# Reworking a nanobody against a Sel1 repeat protein, swap by swap

The target is a Sel1 repeat family protein from Parvularcula, and the sequence shown may be a single domain of it: MSIETRIEEILSAERVPSADEMYRMGIEASTGVEGGGVDLVAAHKWFNLAALQGNEEAMFYRRQITEEMDSRQVAAAQRDAREWLRKHRPAVTPAA

The binder is a nanobody, numbered here sequentially along the chain, and it started from this sequence: EVQLVESGGGLVQAGGSLRLSCVASGIDSPSLIMAWYRQPPGNERDWVATILADMANYADSVKGRFTVSRDNAKNTLYLQMNSLEPEDTATYYCWDNKYKIWGQGTLVTVSS

This is the structural model for those sequences.
């Protein structure tokens, strides 16, 4: 990994996407971008993270896409979301 | 057995419009994710647009000119193509992500 690539990763990690941005990331992953195809694991992850921040549309689409995923895909998406939270939000916030 | 049948292709002059249809049969309920692809003559199949329920995402080359929609009562996916250019000439294919199937394609030819 080059120094430039590492710097870009660090700068990206310093800015946490908003719930709306996470929702849009989920939409892009579930509809494909530039011929990349549908990635439901990534979509589920972003919808889950957006839903945790109160995005109700993300909660709806997470449920909908789950019906077209197998159990390994769902487990991977949940693992990826937990890892993302550990990296960016290491402590559980008490319920408000 | 699930099948997709595209229709509505044809010859049109540049600047013109066409609406493609993709009728799904043999399904229990509408698929959440469907897409349009196109294959220009002698080239690879390129992504055009994908719809997630009623929300669509588009390739940059067609944004603002093409619109995807669906009518779940008719099990039909639509592609409205406006301001057509010769570069839009291709066989257009419908894709159903749930069943992982393609339609047979419908040819669109845009003449200058």
């Amino acid at each position: 990994m080059s120094i430039e690539t590492r710097i870009e990763e660090i700068l990206s990690a310093e800015r946490v996407p908003s719930a709306d941005e996470m929702y849009r990331m989920g939409i892009e992953a579930s509809t494909g971008v530039e011929g990349g195809g549908v990635d439901l694991v990534a979509a589920h992850k972003w919808f889950n993270l957006a839903a945790l921040q109160g995005n109700e549309e993300a909660m709806f689409y997470r449920r909908q896409i789950t019906e077209e995923m197998d159990s390994r895909q769902v487990a991977a998406a949940q693992r990826d979301a937990r890892e993302w939270l550990r990296k960016h939000r290491p402590a559980v916030t008490p319920a408000a | 057995e699930v099948q997709l049948v595209e229709s509505g292709g044809g010859l049109v002059q540049a600047g013109g419009s066409l609406r493609l249809s993709c009728v799904a049969s043999g399904i229990d309920s509408p698929s959440l994710i469907m897409a349009w692809y196109r294959q220009p003559p002698g080239n690879e199949r390129d992504w055009v647009a994908t719809i997630l329920a009623d929300m669509a995402n588009y390739a940059d080359s067609v944004k603002g000119r093409f619109t995807v929609s669906r009518d779940n009562a008719k099990n039909t996916l639509y592609l409205q193509m406006n301001s057509l250019e010769p570069e839009d000439t291709a066989t257009y294919y419908c894709w159903d992500n749930k069943y992982k199937i393609w339609g047979q394609g419908t040819l669109v030819t845009v003449s200058s």

## The site

Sel1 repeats are short helical repeats that often serve as surfaces for protein-protein contact. Every structure and every outcome described here was computed, and none of the binding was measured.

The site combines helical residues with a loop. Tyr23, Ile27, Ser30, Thr31, Leu40, Phe47, Phe60, Tyr61, Gln64, Ile65, Glu67 and Glu68 of the target lie in helices, while Gly32 to Gly35 and Val38 lie in loops. It therefore offers greasy and aromatic surface, some polar groups, and acidic side chains at Glu34, Glu67 and Glu68.

In the starting model, the binder's CDR1 placed Leu32 against target Gln64, Ile65 and Glu68, with a hydrogen bond from the Leu32 backbone to Glu68. Ile33 sat on Val38. Framework Trp47 covered the loop from Gly32 to Gly35. In CDR2, Thr50 and Asn57 both engaged Thr31, Leu52 lay on Tyr61, and Met55 touched Ile27 and Tyr61. From CDR3, Asn97 met Val38 and Lys98 met Glu68.

Each design below was made from the parent sequence, meaning the best one so far.

## Leu32 to Asn, with Asn57 to Ser

The first design changed one residue in CDR1 and one in CDR2. Leu32 packed on the target's Gln64, Ile65 and Glu68 and made its backbone hydrogen bond to Glu68. Asn57 packed on Thr31 and hydrogen-bonded to it.

Following these two swaps, the binder was predicted to bind the target more weakly, so the parent sequence stayed as it was. The model did not settle on a reliable placement, so no new contacts can be read. A likely factor is that polar Asn suits the greasy part of Leu32's surroundings poorly, but the two swaps cannot be separated.

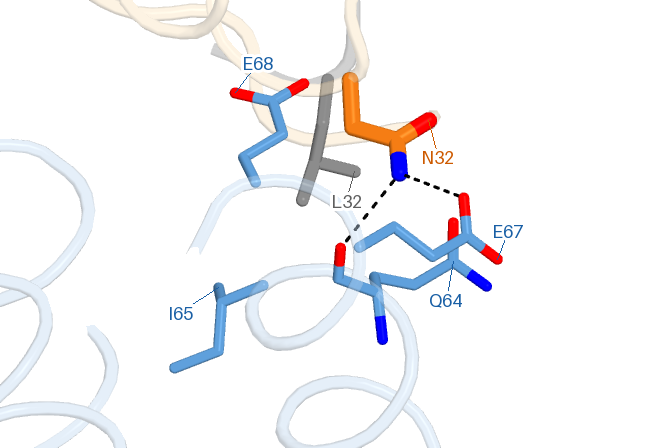
Leu32 to Asn, with the old side chain in gray, the new one in orange, and the target's Gln64, Ile65, Glu67 and Glu68 in blue. In every panel, a dashed line is a polar contact in that particular model; a bond that most other predictions lack is treated as absent in the text.

## Thr50 to Ile, with Leu52 to His

Both positions are in CDR2. The Thr50 side chain hydrogen-bonded to the backbone of target Thr31 and packed on that residue, while Leu52 packed on Tyr61.

The model said that this pair of swaps weakened the interface with the target, and the parent sequence was kept. Again the predicted pose was too uncertain to show what replaced the old contacts. Ile cannot make the hydrogen bond that Thr50 made, which may have contributed; how much His52 added is unknown.

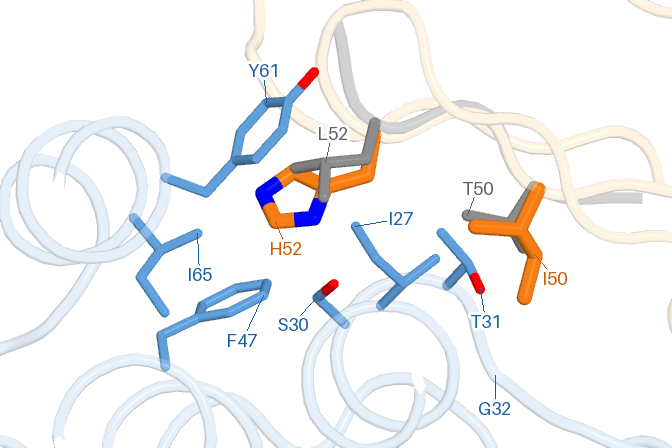
Thr50 to Ile and Leu52 to His, laid onto the earlier design's pose, near the target's Ile27, Ser30, Thr31, Gly32, Phe47, Tyr61 and Ile65.

## Ser31 to Gln, with Leu52 to Gln

Ser31, in CDR1, made only marginal contact with target Glu68. Leu52 was still the residue lying on Tyr61.

Change: Gln at both positions. Predicted effect on the binder's hold on the target: much looser. The parent sequence carried on unchanged. No dependable contacts emerged for either Gln. Since Ser31 had so little contact to lose, the exchange of a greasy side chain for a polar one at 52 is the more plausible cause, though this design does not prove it.

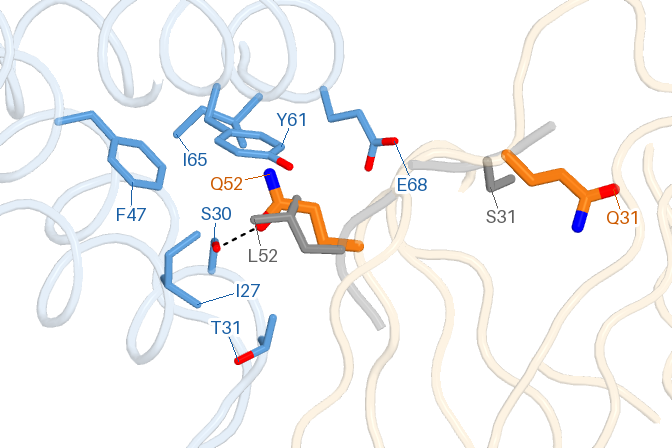
Ser31 to Gln and Leu52 to Gln, with the target's Ile27, Ser30, Thr31, Phe47, Tyr61, Ile65 and Glu68.

## Thr50 to Ser, with Ala53 to Leu

Thr50 held the backbone of target Thr31 through its side chain. Ala53, also in CDR2, just grazed Tyr61.

Entry: Thr50 to Ser with Ala53 to Leu, binder against the target, a large predicted regression from the parent sequence, which was retained. The new arrangement could not be modelled with confidence. Ser keeps the hydroxyl of Thr and loses only a methyl group, so a missing hydrogen-bonding group is not an obvious explanation. The bulk of Leu53 may have been a problem, but the contacts do not settle it.

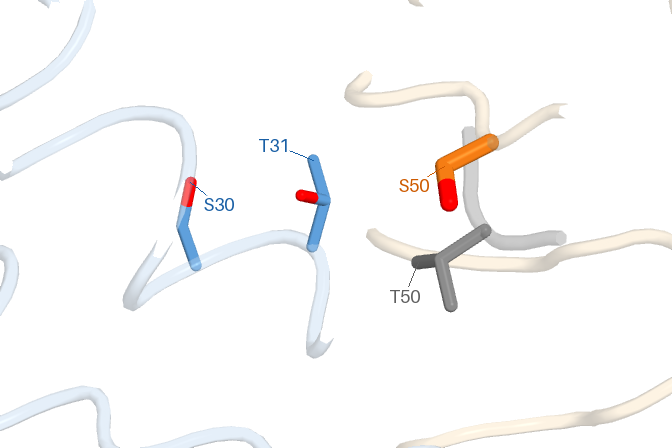
Thr50 to Ser, beside the target's Ser30 and Thr31.

## Pro30 to Met, with Ala53 to Val

Pro30, in CDR1, had no steady contact with the target. Ala53 had its slight touch on Tyr61.

Following these swaps, the binder was predicted to bind the target more strongly, and it became the new parent sequence. Met30 still had no steady contact, whereas Val53 packed on Tyr61 and Gln64. Nearby, Leu52 gained Phe47 and Ile65, and Asp54 gained a hydrogen bond to Tyr61; Leu32 lost Ile65. A modest increase in greasy surface at 53 probably helped, although Met30 was never tested apart from it.

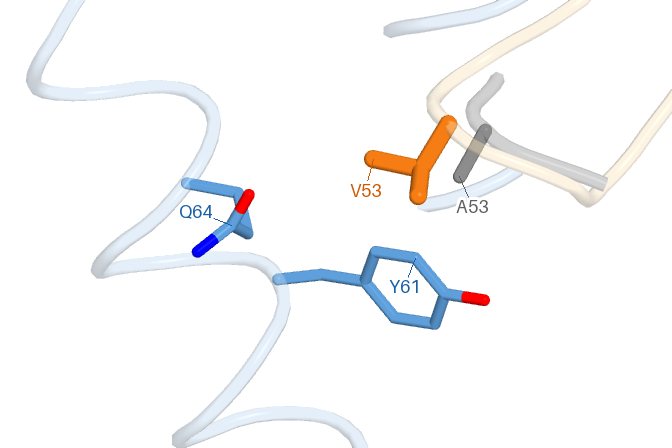
Ala53 to Val, beside the target's Tyr61 and Gln64.

## Thr50 to Ala, with Leu52 to Asp

In the new parent sequence, Thr50 kept its hydrogen bond to the Thr31 backbone, and Leu52 now covered Phe47, Tyr61 and Ile65 of the target.

The model said that Ala50 and Asp52 together greatly weakened the interface, and neither was carried forward. Their contacts could not be assigned reliably. A charged Asp is a poor match for two aromatic residues and an isoleucine, and Ala cannot replace the Thr50 hydrogen bond. Either loss, or both, could underlie the result.

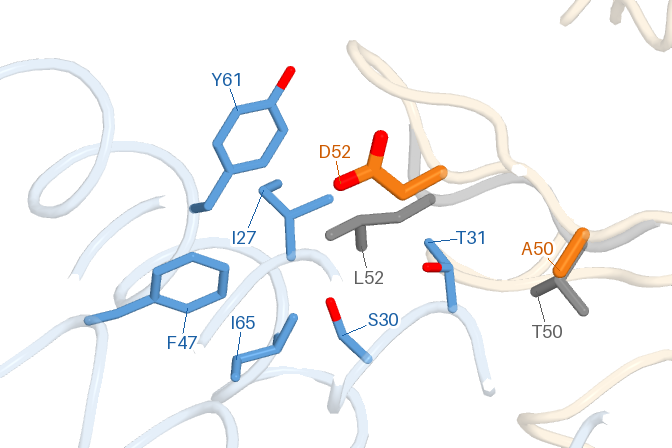
Thr50 to Ala and Leu52 to Asp, laid onto the earlier design's pose, with the target's Ile27, Ser30, Thr31, Phe47, Tyr61 and Ile65.

## Ser31 to Asp, with Leu52 to Val

Ser31 lay at the edge of contact with target Glu68. Leu52 packed on Phe47, Tyr61 and Ile65.

Change: Asp at 31 and Val at 52. Predicted effect on the binder's hold on the target: far looser. The parent sequence remained in place. With no trustworthy pose, the new contacts are unknown. Asp31 would bring negative charge toward a negatively charged Glu, and Val52 is shorter than Leu, so both swaps are plausible contributors.

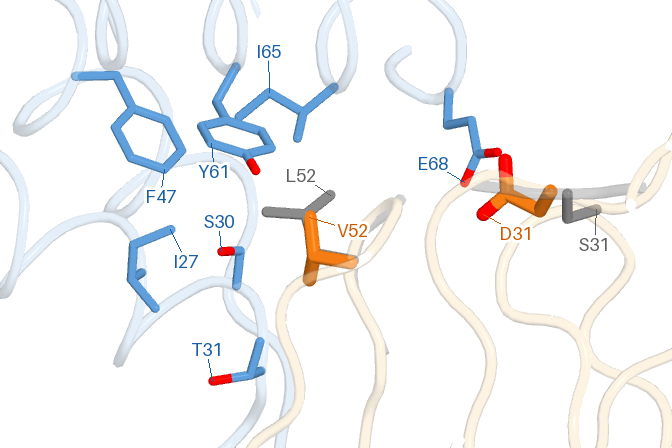
Ser31 to Asp and Leu52 to Val, laid onto the earlier design's pose, near the target's Ile27, Ser30, Thr31, Phe47, Tyr61, Ile65 and Glu68.

## Ile33 to Leu

This design made a single swap in CDR1. Ile33 packed on the target's Val38 and Leu40.

Entry: Ile33 to Leu, binder against the target, a severe predicted regression from the parent sequence, which was kept. The model gave no clear position for Leu33. Because nothing else changed, the loss belongs to this swap. Ile and Leu are equally greasy and contain the same number of atoms, so the difference probably lies in where the side chain branches.

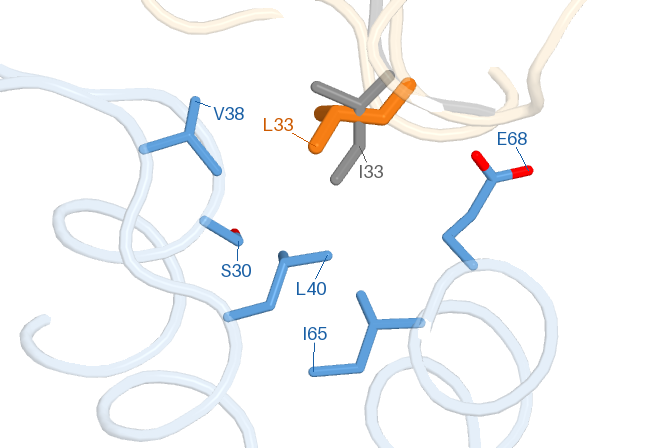
Ile33 to Leu, with the target's Ser30, Val38, Leu40, Ile65 and Glu68.

## Ile33 to Glu, with Lys98 to Val

Ile33 was in contact with Val38 and Leu40, and Lys98, in CDR3, packed on target Glu68.

Following these swaps, the binder was predicted to bind the target much more weakly, so the parent sequence stood. No firm contacts could be read for Glu33 or Val98. Glu33 would place a charge against greasy residues, while Val98 gives up a positive charge beside an acidic one. Both changes look unfavorable, and their shares cannot be divided.

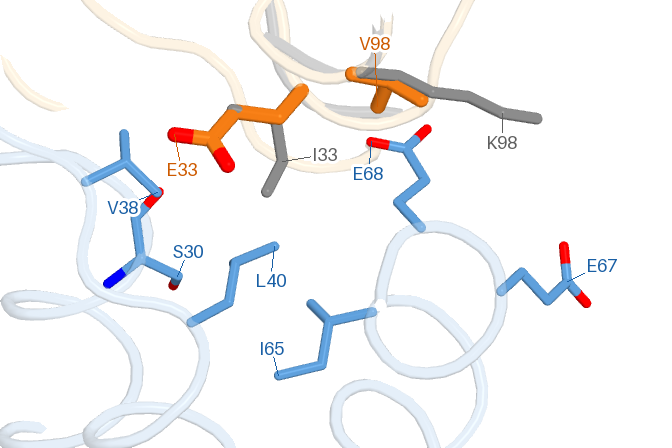
Ile33 to Glu and Lys98 to Val, laid onto the earlier design's pose, with the target's Ser30, Val38, Leu40, Ile65, Glu67 and Glu68.

## Met55 to Tyr, with Tyr99 to Arg

Met55, in CDR2, packed on target Ile27. Tyr99, in CDR3, had no steady contact.

The model said that this pair strengthened the interface with the target, and both swaps entered the parent sequence. Tyr55 still packed on Ile27, and Arg99 made no steady contact. Elsewhere, Ser31 gained a hydrogen bond to Glu68 and Ile33 gained Ser30, while Ile33 lost Leu40 and Leu52 lost Ile65. An aromatic ring suits the greasy surface of Ile27, but these mixed shifts do not show which swap mattered.

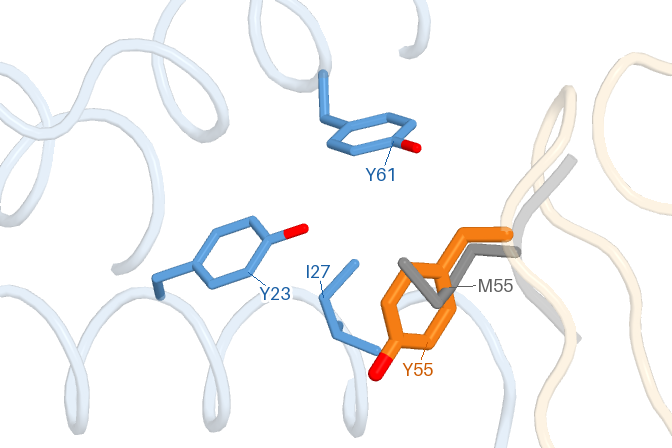
Met55 to Tyr, near the target's Tyr23, Ile27 and Tyr61.

## Asp54 to Arg

Asp54, in CDR2, hydrogen-bonded to the target's Tyr61. It was the only residue changed here.

Change: Asp54 to Arg. Predicted effect on the binder's hold on the target: looser. The parent sequence was not updated. Arg54 packed on Phe60 instead, the hydrogen bond to Tyr61 disappeared, and Trp47 lost its contact with Glu34. The new packing apparently did not make up for the lost hydrogen bond.

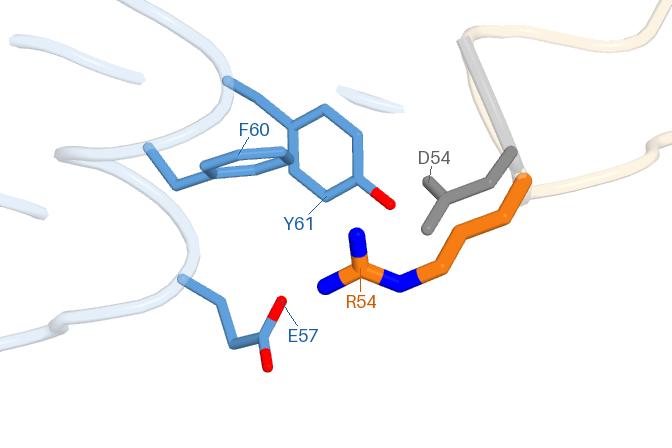
Asp54 to Arg, beside the target's Glu57, Phe60 and Tyr61.

## Thr50 to Leu, with Leu52 to Met

Thr50 still packed on target Thr31 and hydrogen-bonded to its backbone. Leu52 packed on Phe47 and Tyr61.

Entry: Thr50 to Leu with Leu52 to Met, binder against the target, a large predicted step back from the parent sequence, which went forward unaltered. Leu50 kept its packing on Thr31 but not the hydrogen bond. Met52 kept Tyr61, lost Phe47, and picked up Ser30 and Thr31. Trp47 lost Val33 and Glu34 and gained Gly36, while Ile33 exchanged Ser30 for Leu40. The missing Thr50 hydrogen bond is a likely part of the cost, alongside this wider rearrangement.

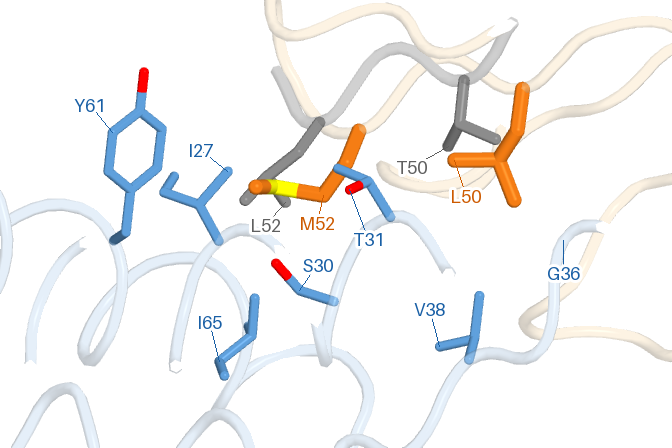
Thr50 to Leu and Leu52 to Met, with the target's Ile27, Ser30, Thr31, Gly36, Val38, Tyr61 and Ile65.

## Asn57 to Met, with Asn97 to Leu

Asn57 hydrogen-bonded to target Thr31 and packed on Thr31 and Val33. Asn97, in CDR3, packed on Val38.

Following these swaps, the binder was predicted to bind the target far more weakly, and the parent sequence was left alone. The pose was too unsure to report contacts for Met57 or Leu97. Met is longer than Asn and may have crowded position 57, but Leu97 could equally be responsible.

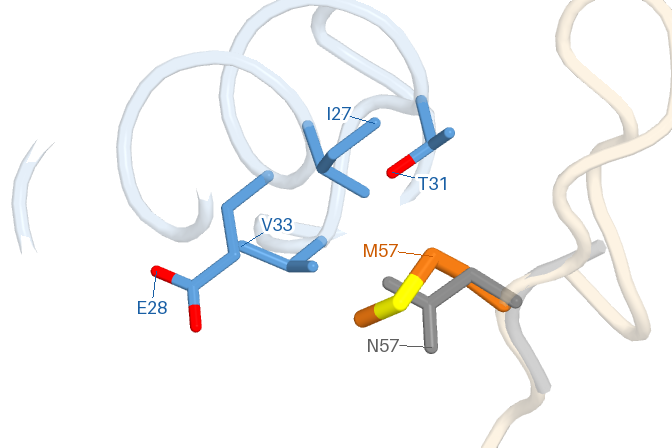
Asn57 to Met, with the target's Ile27, Glu28, Thr31 and Val33.

## Asn57 to Ala

The same CDR2 residue was then changed alone, starting from its hydrogen bond to Thr31 and its packing on Thr31 and Val33.

The model said that Asn57 to Ala strengthened the interface with the target, and Ala57 joined the parent sequence. It packed on Thr31 only, without the hydrogen bond or the Val33 contact. The contact list alone would not have suggested this gain. One possible reason is that Ala has no polar group to strip of water when the surfaces meet.

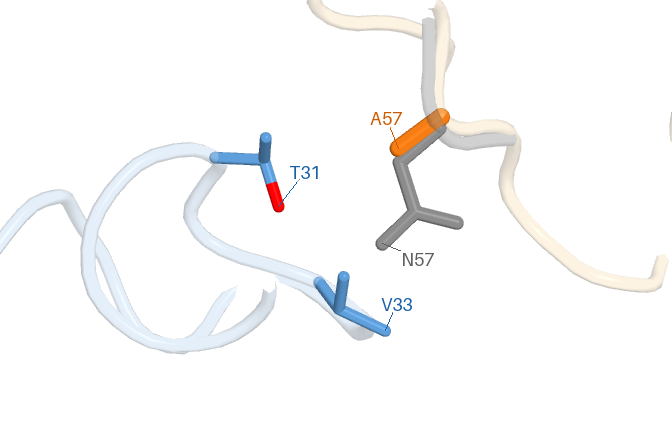
Asn57 to Ala, beside the target's Thr31 and Val33.

## Ser31 to Asp, with Asp54 to His

Ser31 now hydrogen-bonded to target Glu68, and Asp54 hydrogen-bonded to Tyr61.

Change: Asp at 31 and His at 54. Predicted effect on the binder's hold on the target: much looser. The parent sequence held its place. Neither new side chain could be positioned with confidence. Repulsion between Asp31 and Glu68 is a reasonable suspicion, but the change at 54 also put an existing hydrogen bond at risk.

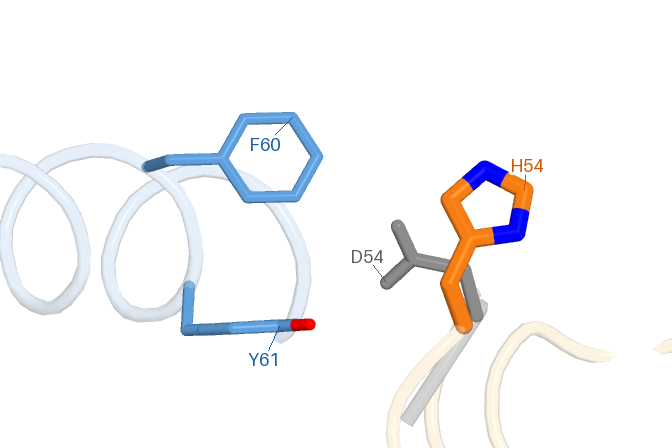
Asp54 to His, near the target's Phe60 and Tyr61.

## Leu32 to Ser, with Tyr55 to Leu

Leu32 packed on target Gln64 and Glu68 and kept its backbone hydrogen bond to Glu68. Tyr55 packed on Ile27 and Tyr61.

Entry: Leu32 to Ser with Tyr55 to Leu, binder against the target, a large predicted regression from the parent sequence, which was kept. Ser32 retained the backbone hydrogen bond and added another hydrogen bond to Glu68, but its packing was gone. Leu55 touched the same two residues as Tyr55. The visible loss is therefore at 32, where polar contact apparently did not replace greasy bulk, though the loss of the aromatic ring at 55 may also have counted.

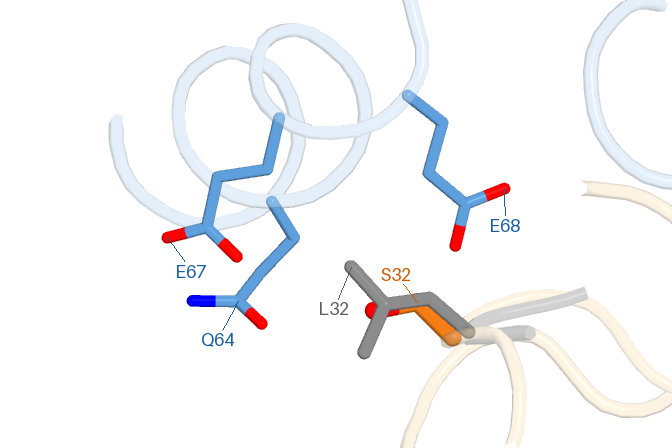
Leu32 to Ser, with the target's Gln64, Glu67 and Glu68.

## Ile33 to Phe, with Lys98 to Leu

Ile33 packed on target Val38, and Lys98 packed on Glu68.

Following these swaps, the binder was predicted to bind the target much more weakly, and the parent sequence was unchanged. No reliable contacts were found for Phe33 or Leu98. Phe is bulkier than Ile, and Leu lacks the positive charge that Lys98 held near Glu68; either could have contributed.

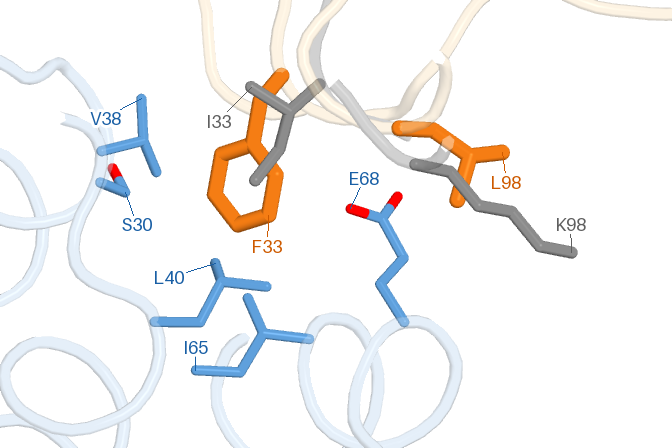
Ile33 to Phe and Lys98 to Leu, near the target's Ser30, Val38, Leu40, Ile65 and Glu68.

## The best design

The best design carried Met30, Val53, Tyr55, Ala57 and Arg99, and was predicted to bind far more strongly than the starting sequence: EVQLVESGGGLVQAGGSLRLSCVASGIDSMSLIMAWYRQPPGNERDWVATILVDYAAYADSVKGRFTVSRDNAKNTLYLQMNSLEPEDTATYYCWDNKRKIWGQGTLVTVSS

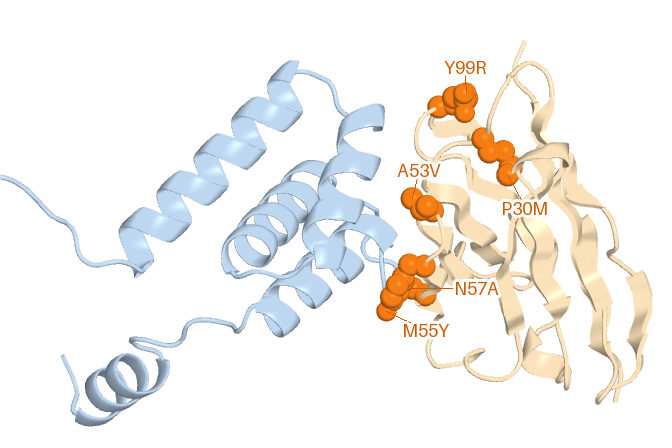
The whole final complex, with the target in pale blue, the binder in pale orange, and the side chains that differ from the start as orange spheres.

## What this target wants from a binder

The predictions favor a greasy center with a few well-placed polar contacts. Ile at 33, against Val38, has the clearest support: Leu alone was costly, and Glu and Phe also failed in paired designs. Leu at 32 and 52 is favored too. Polar replacements at either position fared badly, as did Val and Met at 52, but always alongside another swap.

Around Tyr61, the predictions favor Val at 53, Asp at 54 for its hydrogen bond, and Tyr at 55, which also covers Ile27. Only the Asp54 preference over Arg was tested alone; the gains with Val53 and Tyr55 each came with a second swap. At 57, small, nonpolar Ala was favored over Asn in a clean comparison.

Thr50 is best kept, since Ile, Ser, Ala and Leu all accompanied losses, though never by themselves. Trp47 was never changed and covers the Gly32 to Glu34 loop. Asn97 is also worth keeping against Val38, on the weaker evidence of one paired swap.

Near Glu68, the predictions favor Ser31 and Lys98. Added negative charge there is best avoided, and so is losing the lysine, with the caveat that both were tested only in pairs. One blemish remains in the final model: the binder's Asp60 sits close to the target's Glu34, a pairing of like charges that no design addressed.